The surface this nanobody covers is a mostly helical face of a MerR family transcriptional regulator from Mucispirillum, where nonpolar side chains lie among charged ones. The structures are computed, and so is every verdict on whether a substitution strengthens, weakens or maintains binding.

Target, possibly one domain of the protein: MIDKFYKIGEVSKMLDLPASTLRYWENQFKQLKPVKSTGGQRFYTSKHIYLLEQLKDMLHNERYTIEGAKQRIKEIIANKENAEIKAEVNNSSITENTETNPYSKEELKNELKEILLLLQ

Starting nanobody: QVQLQESGGGLVQPGGSLRLSCAASGLSIRGKFMSWYRQAPGKERELVATTYGSGSYTQYADSVKGRFTISRDNAKNTVSLQMNSLKPEDTAVYYCNLEKLSFFPDVNYWGQGTQVTVSS

Numbering is sequential along each chain, without an antibody scheme. Each variant is built on the running best and compared with it.

## Variant 1: Y57F

Y57F, in CDR2, is predicted to leave binding about the same. The tyrosine rests against target E10, K13 and M14. In a shifted pose, phenylalanine trades K13 for Y6, and the backbone of binder F103 gains a hydrogen bond to target K47. The hydroxyl seems dispensable, and the starting design remains the running best.

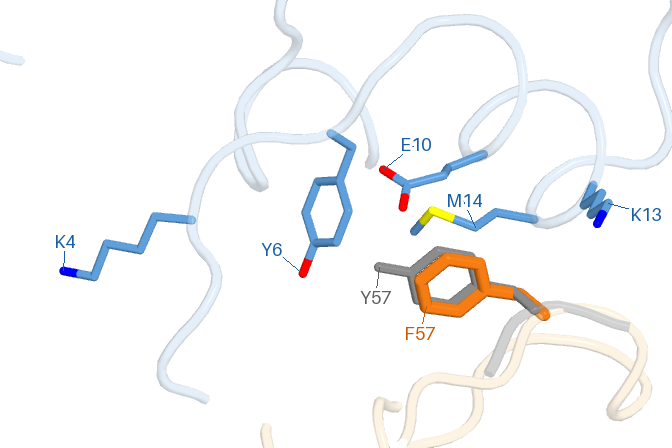
Y57F near target K4, Y6, E10, K13 and M14, with the old side chain gray, the new one orange and target residues blue. Each close-up shows one of several predicted models, with close polar atoms joined by dashes; the text goes by what most predictions agree on, which may be fewer bonds.

## Variant 2: Y57W

With Y57W, binding is predicted to improve. The nanobody repositions, and tryptophan keeps the tyrosine's contacts with target E10, K13 and M14 while reaching Y6 and hydrogen bonding to E10. The indole probably suits this patch because it pairs a broad nonpolar face with an NH donor. W57 is carried forward.

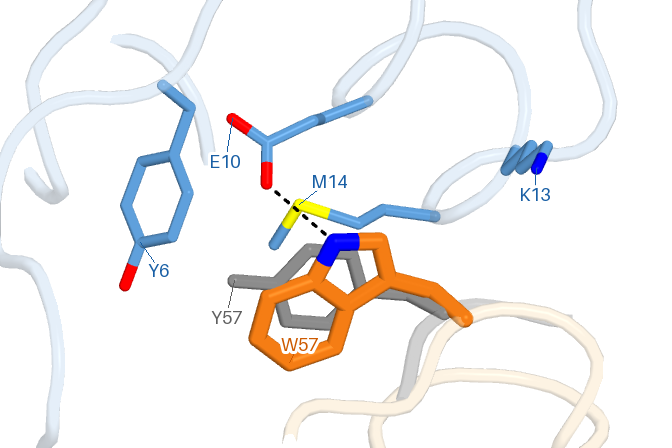
Y57W among target Y6, E10, K13 and M14, with the old binder laid onto the new pose.

## Variant 3: D106Y

D106Y, in CDR3, is predicted to impair binding. The aspartate only grazes target S46, whereas tyrosine hydrogen bonds to it and lies against both S46 and K4 in an altered pose. These added contacts do not explain the loss. D106 stays.

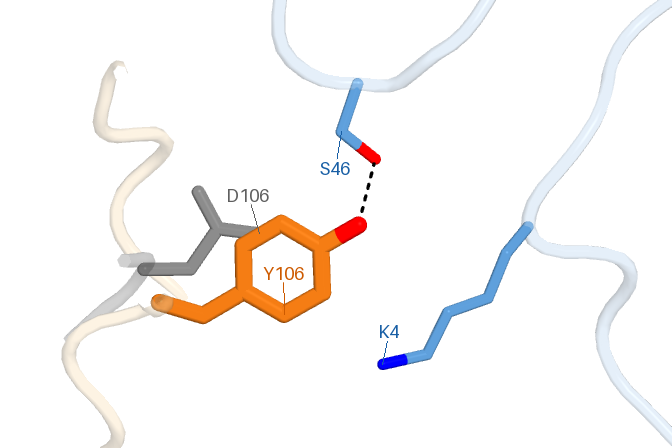
D106Y beside target K4 and S46, with the old binder laid onto the new pose.

## Variant 4: F103H

For F103H, also in CDR3, the prediction is little change in binding. Phenylalanine sits against target Y50, L51 and I77, while histidine, after some repositioning, keeps Y50 and exchanges the other two for K80. A more polar ring appears tolerable, but the running best keeps F103.

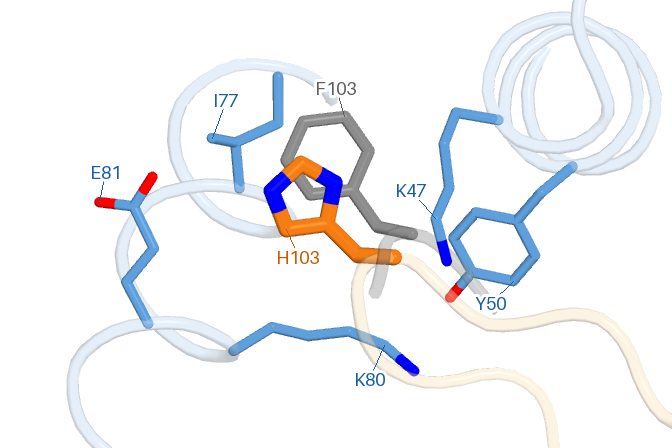
F103H near target K47, Y50, I77, K80 and E81, with the old binder laid onto the new pose.

## Variant 5: W57M and K100T

Together, W57M and the CDR3 substitution K100T are predicted to impair binding severely. Beforehand, W57 covers target Y6, E10, K13 and M14, and binder K100 has no consistent partner. Afterward, the nanobody cannot be placed reliably. Losing the ring is a plausible cause, though K100T may contribute. Both are discarded.

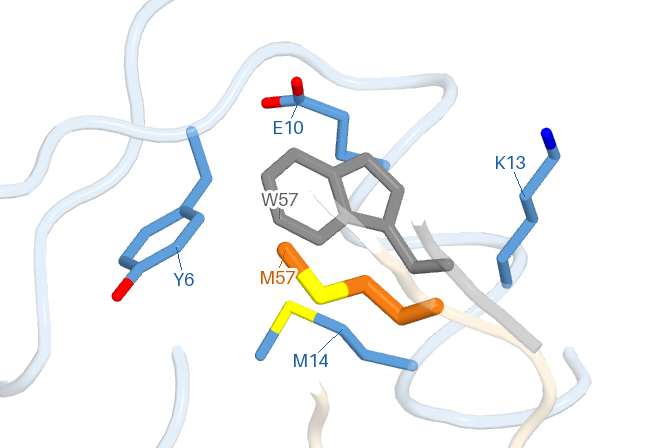
The W57M substitution with target Y6, E10, K13 and M14.

## Variant 6: F103N and D106M

Pairing F103N with D106M is predicted to impair binding. As the pose changes, the phenylalanine's packing against target Y50, L51 and I77 gives way to faint asparagine contacts with K47, Y50, I76 and I77. Methionine loses the aspartate's light touch on target S46. A small amide may cover this largely nonpolar patch poorly, but either substitution could be responsible, and neither is kept.

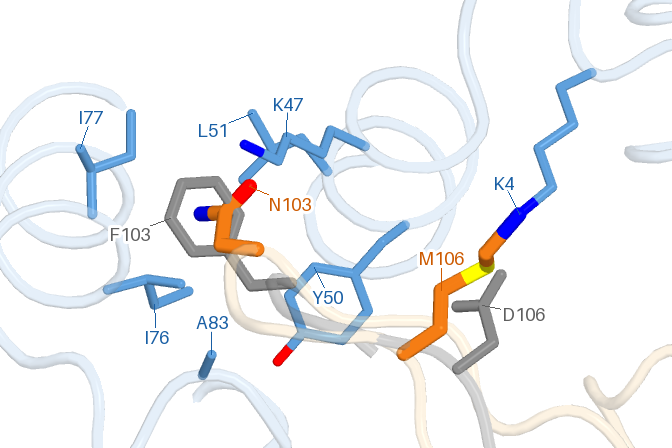
F103N and D106M with target K4, K47, Y50, L51, I76, I77 and A83.

## Variant 7: D106W

The prediction for D106W is impaired binding. The nanobody moves, and tryptophan finds no lasting contact to replace the aspartate's marginal one with target S46. Since tyrosine also fares worse, this position may need its negative charge or a small side chain, though the contacts cannot settle that. D106 is retained.

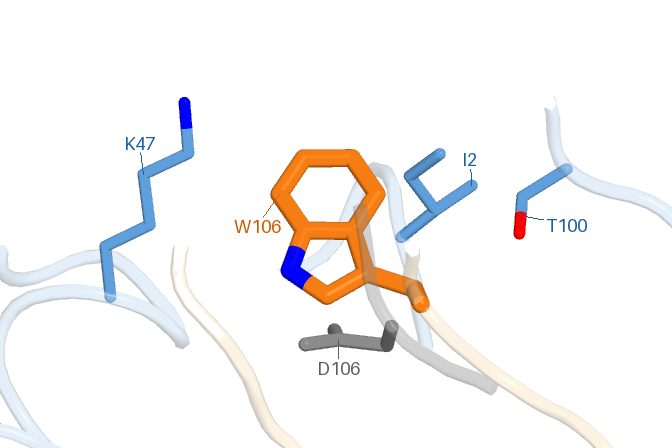
D106W with target I2, K47 and T100, the old binder laid onto the new pose.

## Variant 8: F33Y

F33Y, in CDR1, is predicted to impair binding sharply. The phenylalanine nestles against target M1, Y6 and M14, but with tyrosine no dependable binding arrangement emerges. As the only difference is a hydroxyl, the site may be too snug or too nonpolar to accept it. F33 stays.

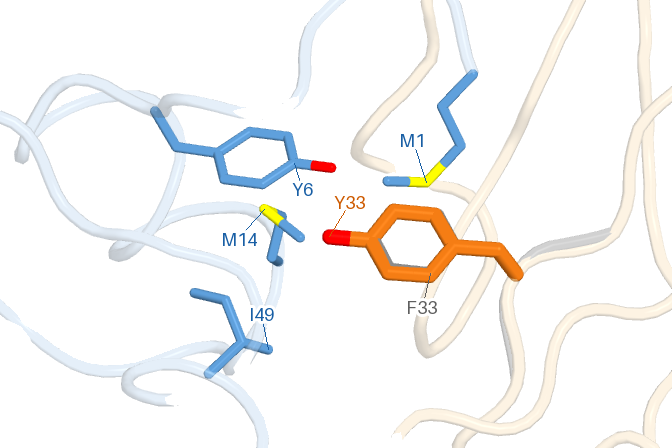
F33Y near target M1, Y6, M14 and I49, with the variant laid onto the earlier design's pose.

## Variant 9: P105V

P105V, in CDR3, is predicted to improve binding. Proline has no regular partner, and valine merely brushes target I85. The pose adjusts, however, bringing binder L101 against target S46 and binder F104 against target N79 and L119. Removing proline's backbone constraint may let the loop seat its other residues better. This becomes the running best.

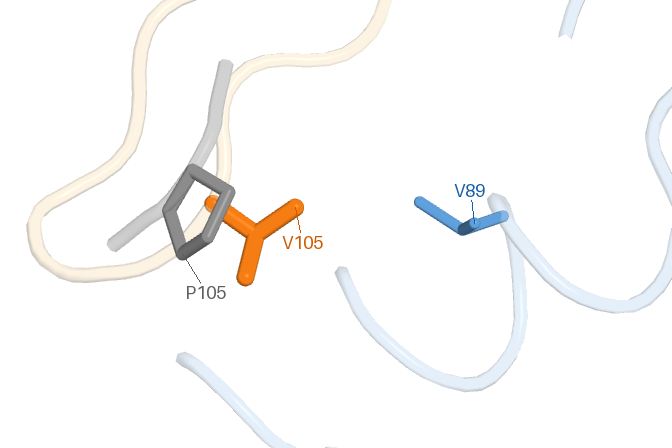
P105V and target V89, with the old binder laid onto the new pose.

## Variant 10: F33W and S56D

Combining F33W with S56D, in CDR2, is predicted to impair binding greatly. In the running best, F33 contacts target Y6 and M14, and S56 hydrogen bonds to the backbone of target K13. The variant yields no trustworthy complex. Tryptophan may crowd the site, and aspartate cannot donate a hydrogen bond as serine can, but their effects are not separable. Both are dropped.

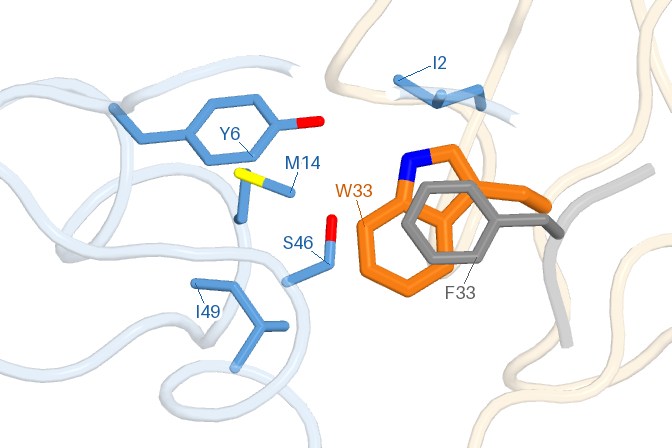
The F33W substitution with target I2, Y6, M14, S46 and I49.

## Variant 11: G53H

Binding is predicted to be impaired by G53H, in CDR2. Glycine just reaches target M14, and histidine adds only a glancing contact with target E53. Meanwhile the nanobody shifts, its L101 leaving target S46 and its F104 leaving target L119. The added bulk may disturb the overall fit, and G53 remains.

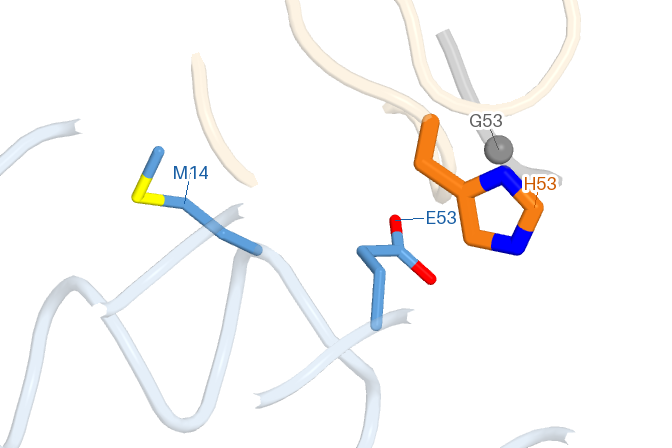
G53H beside target M14 and E53.

## Variant 12: G31R and F103Y

G31R, in CDR1, and F103Y are jointly predicted to improve binding. Where glycine hardly meets target E53, arginine lies along it and forms salt bridges with E53 and D57. In the adjusted pose, tyrosine retains the phenylalanine's contacts with target K47, Y50, L51 and I77 but loses L118 and L119, and binder F104 also leaves L119. Charge pairing is an appealing explanation, although neither substitution is tested alone. Both are carried forward.

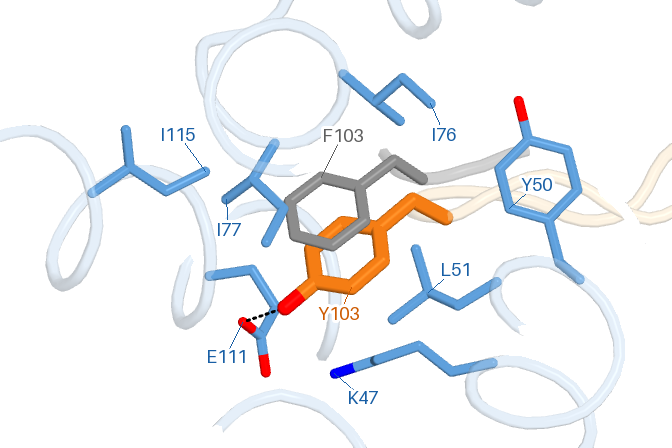
F103Y among target K47, Y50, L51, I76, I77, E111 and I115.

## Variant 13: Q59R and F104Y

Q59R in CDR2 with F104Y in CDR3 is predicted to improve binding. The glutamine's hydrogen bond to target E10 becomes a salt bridge, and arginine also rests against Y6 and hydrogen bonds to the backbone of D3 and F5. The new tyrosine gives up target I115 but stays against I77 and hydrogen bonds to its backbone. With the accompanying movement, binder L101 loses target S46. Both substitutions add polar contacts, so either could help, and the pair enters the running best.

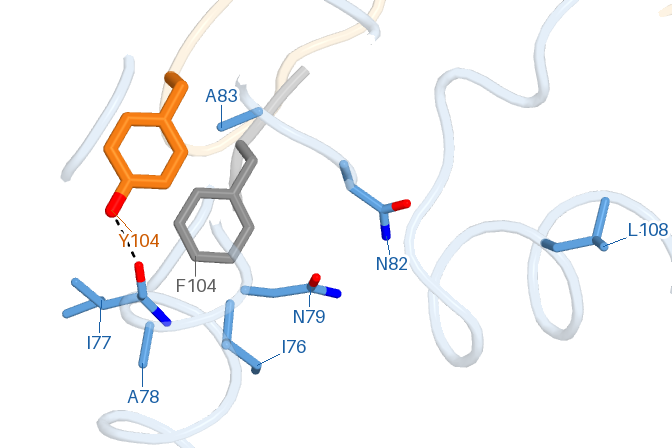
F104Y with target I76, I77, A78, N79, N82, A83 and L108.

## Variant 14: V105T

V105T is predicted to leave binding essentially unchanged. Valine by now has no persistent contact, and threonine only skims target E84, while a change of pose brings binder Y104 against target K80. The two similarly shaped side chains seem interchangeable, consistent with a role in loop conformation. V105 stays.

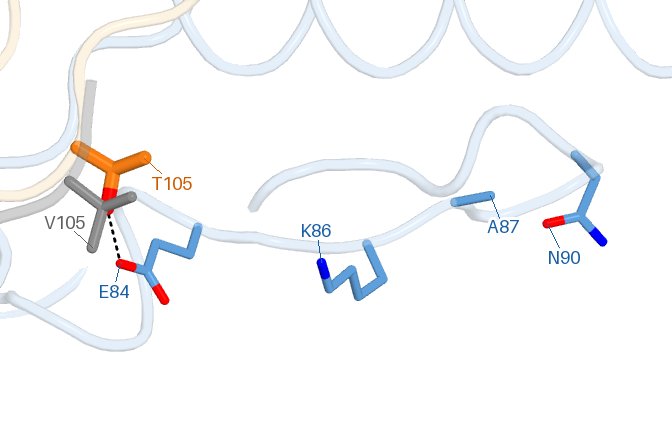
V105T near target E84, K86, A87 and N90.

## Variant 15: E99Q

With E99Q, in CDR3, predicted binding holds roughly level. The glutamate's salt bridge to target K4 disappears, and glutamine finds no stable partner. As the nanobody resettles, its D106 hydrogen bonds to target S46. The salt bridge may contribute little, or the new bond may offset its loss. The running best keeps E99.

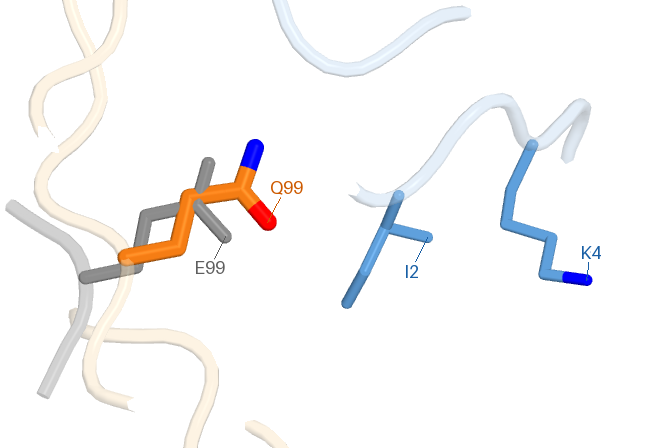
E99Q beside target I2 and K4.

## Variant 16: G53S and R59Y

Making G53S and R59Y together is predicted to impair binding. Serine, like glycine, only grazes target M14, but tyrosine loses all the arginine's contacts with target D3, F5, Y6 and E10. In the shifted pose, binder Y52 trades packing with target I49 for E53, and binder D106 hydrogen bonds to target S46. Losing the arginine's network is a likely cause, though G53S may share the blame. Neither is adopted.

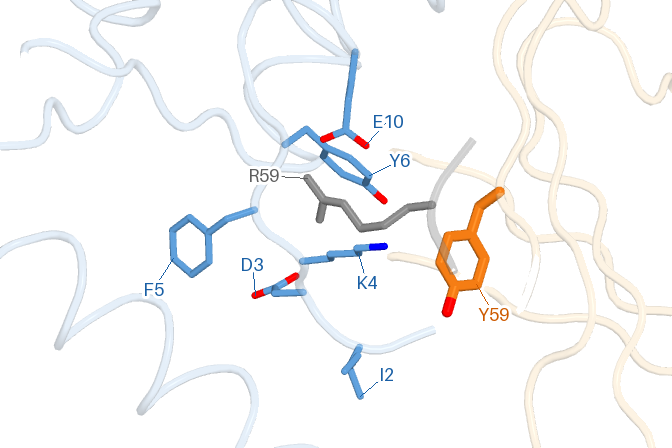
R59Y with target I2, D3, K4, F5, Y6 and E10.

## What this target wants from a binder

The overall best is variant 13, which carries G31R, Y57W, Q59R, F103Y, F104Y and P105V. Its interface is modelled with confidence, and it is predicted to bind far better than the starting nanobody.

Final sequence: QVQLQESGGGLVQPGGSLRLSCAASGLSIRRKFMSWYRQAPGKERELVATTYGSGSWTRYADSVKGRFTISRDNAKNTVSLQMNSLKPEDTAVYYCNLEKLSYYVDVNYWGQGTQVTVSS

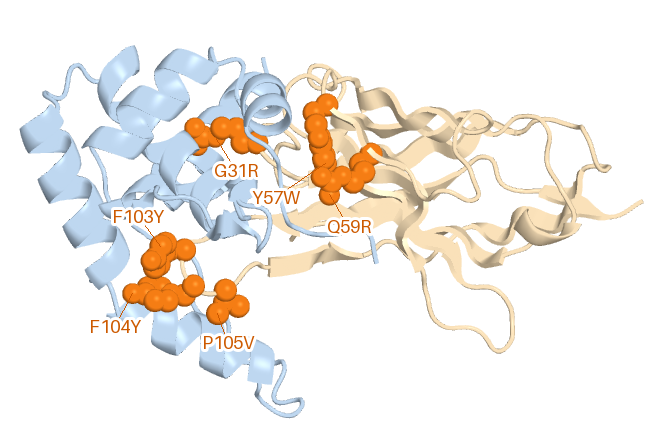
The final complex, with the target pale blue, the binder pale orange and side chains that differ from the start as orange spheres.

The predictions favor aromatic cover for target Y6 and M14: phenylalanine at binder position 33, and tryptophan at 57, where it also hydrogen bonds to target E10. Binder Y52 and S56 border this patch, hydrogen bonding to target E53 and the K13 backbone respectively.

They also favor rings at binder positions 103 and 104, around target Y50, L51 and I77, followed by valine or threonine rather than proline at 105. Arginines at binder 31 and 59 pair with target D57 and E10, although their support, like that for both new tyrosines, comes from double substitutions. In the final model, CDR1 also meets target E111 and E114, through residues that no variant changes.

The predictions argue against enlarging binder F33, placing histidine at 53 or putting a bulky aromatic at 106. Removing the ring at 57 or 103, or the arginine at 59, also looks risky, though each is tested only alongside another substitution.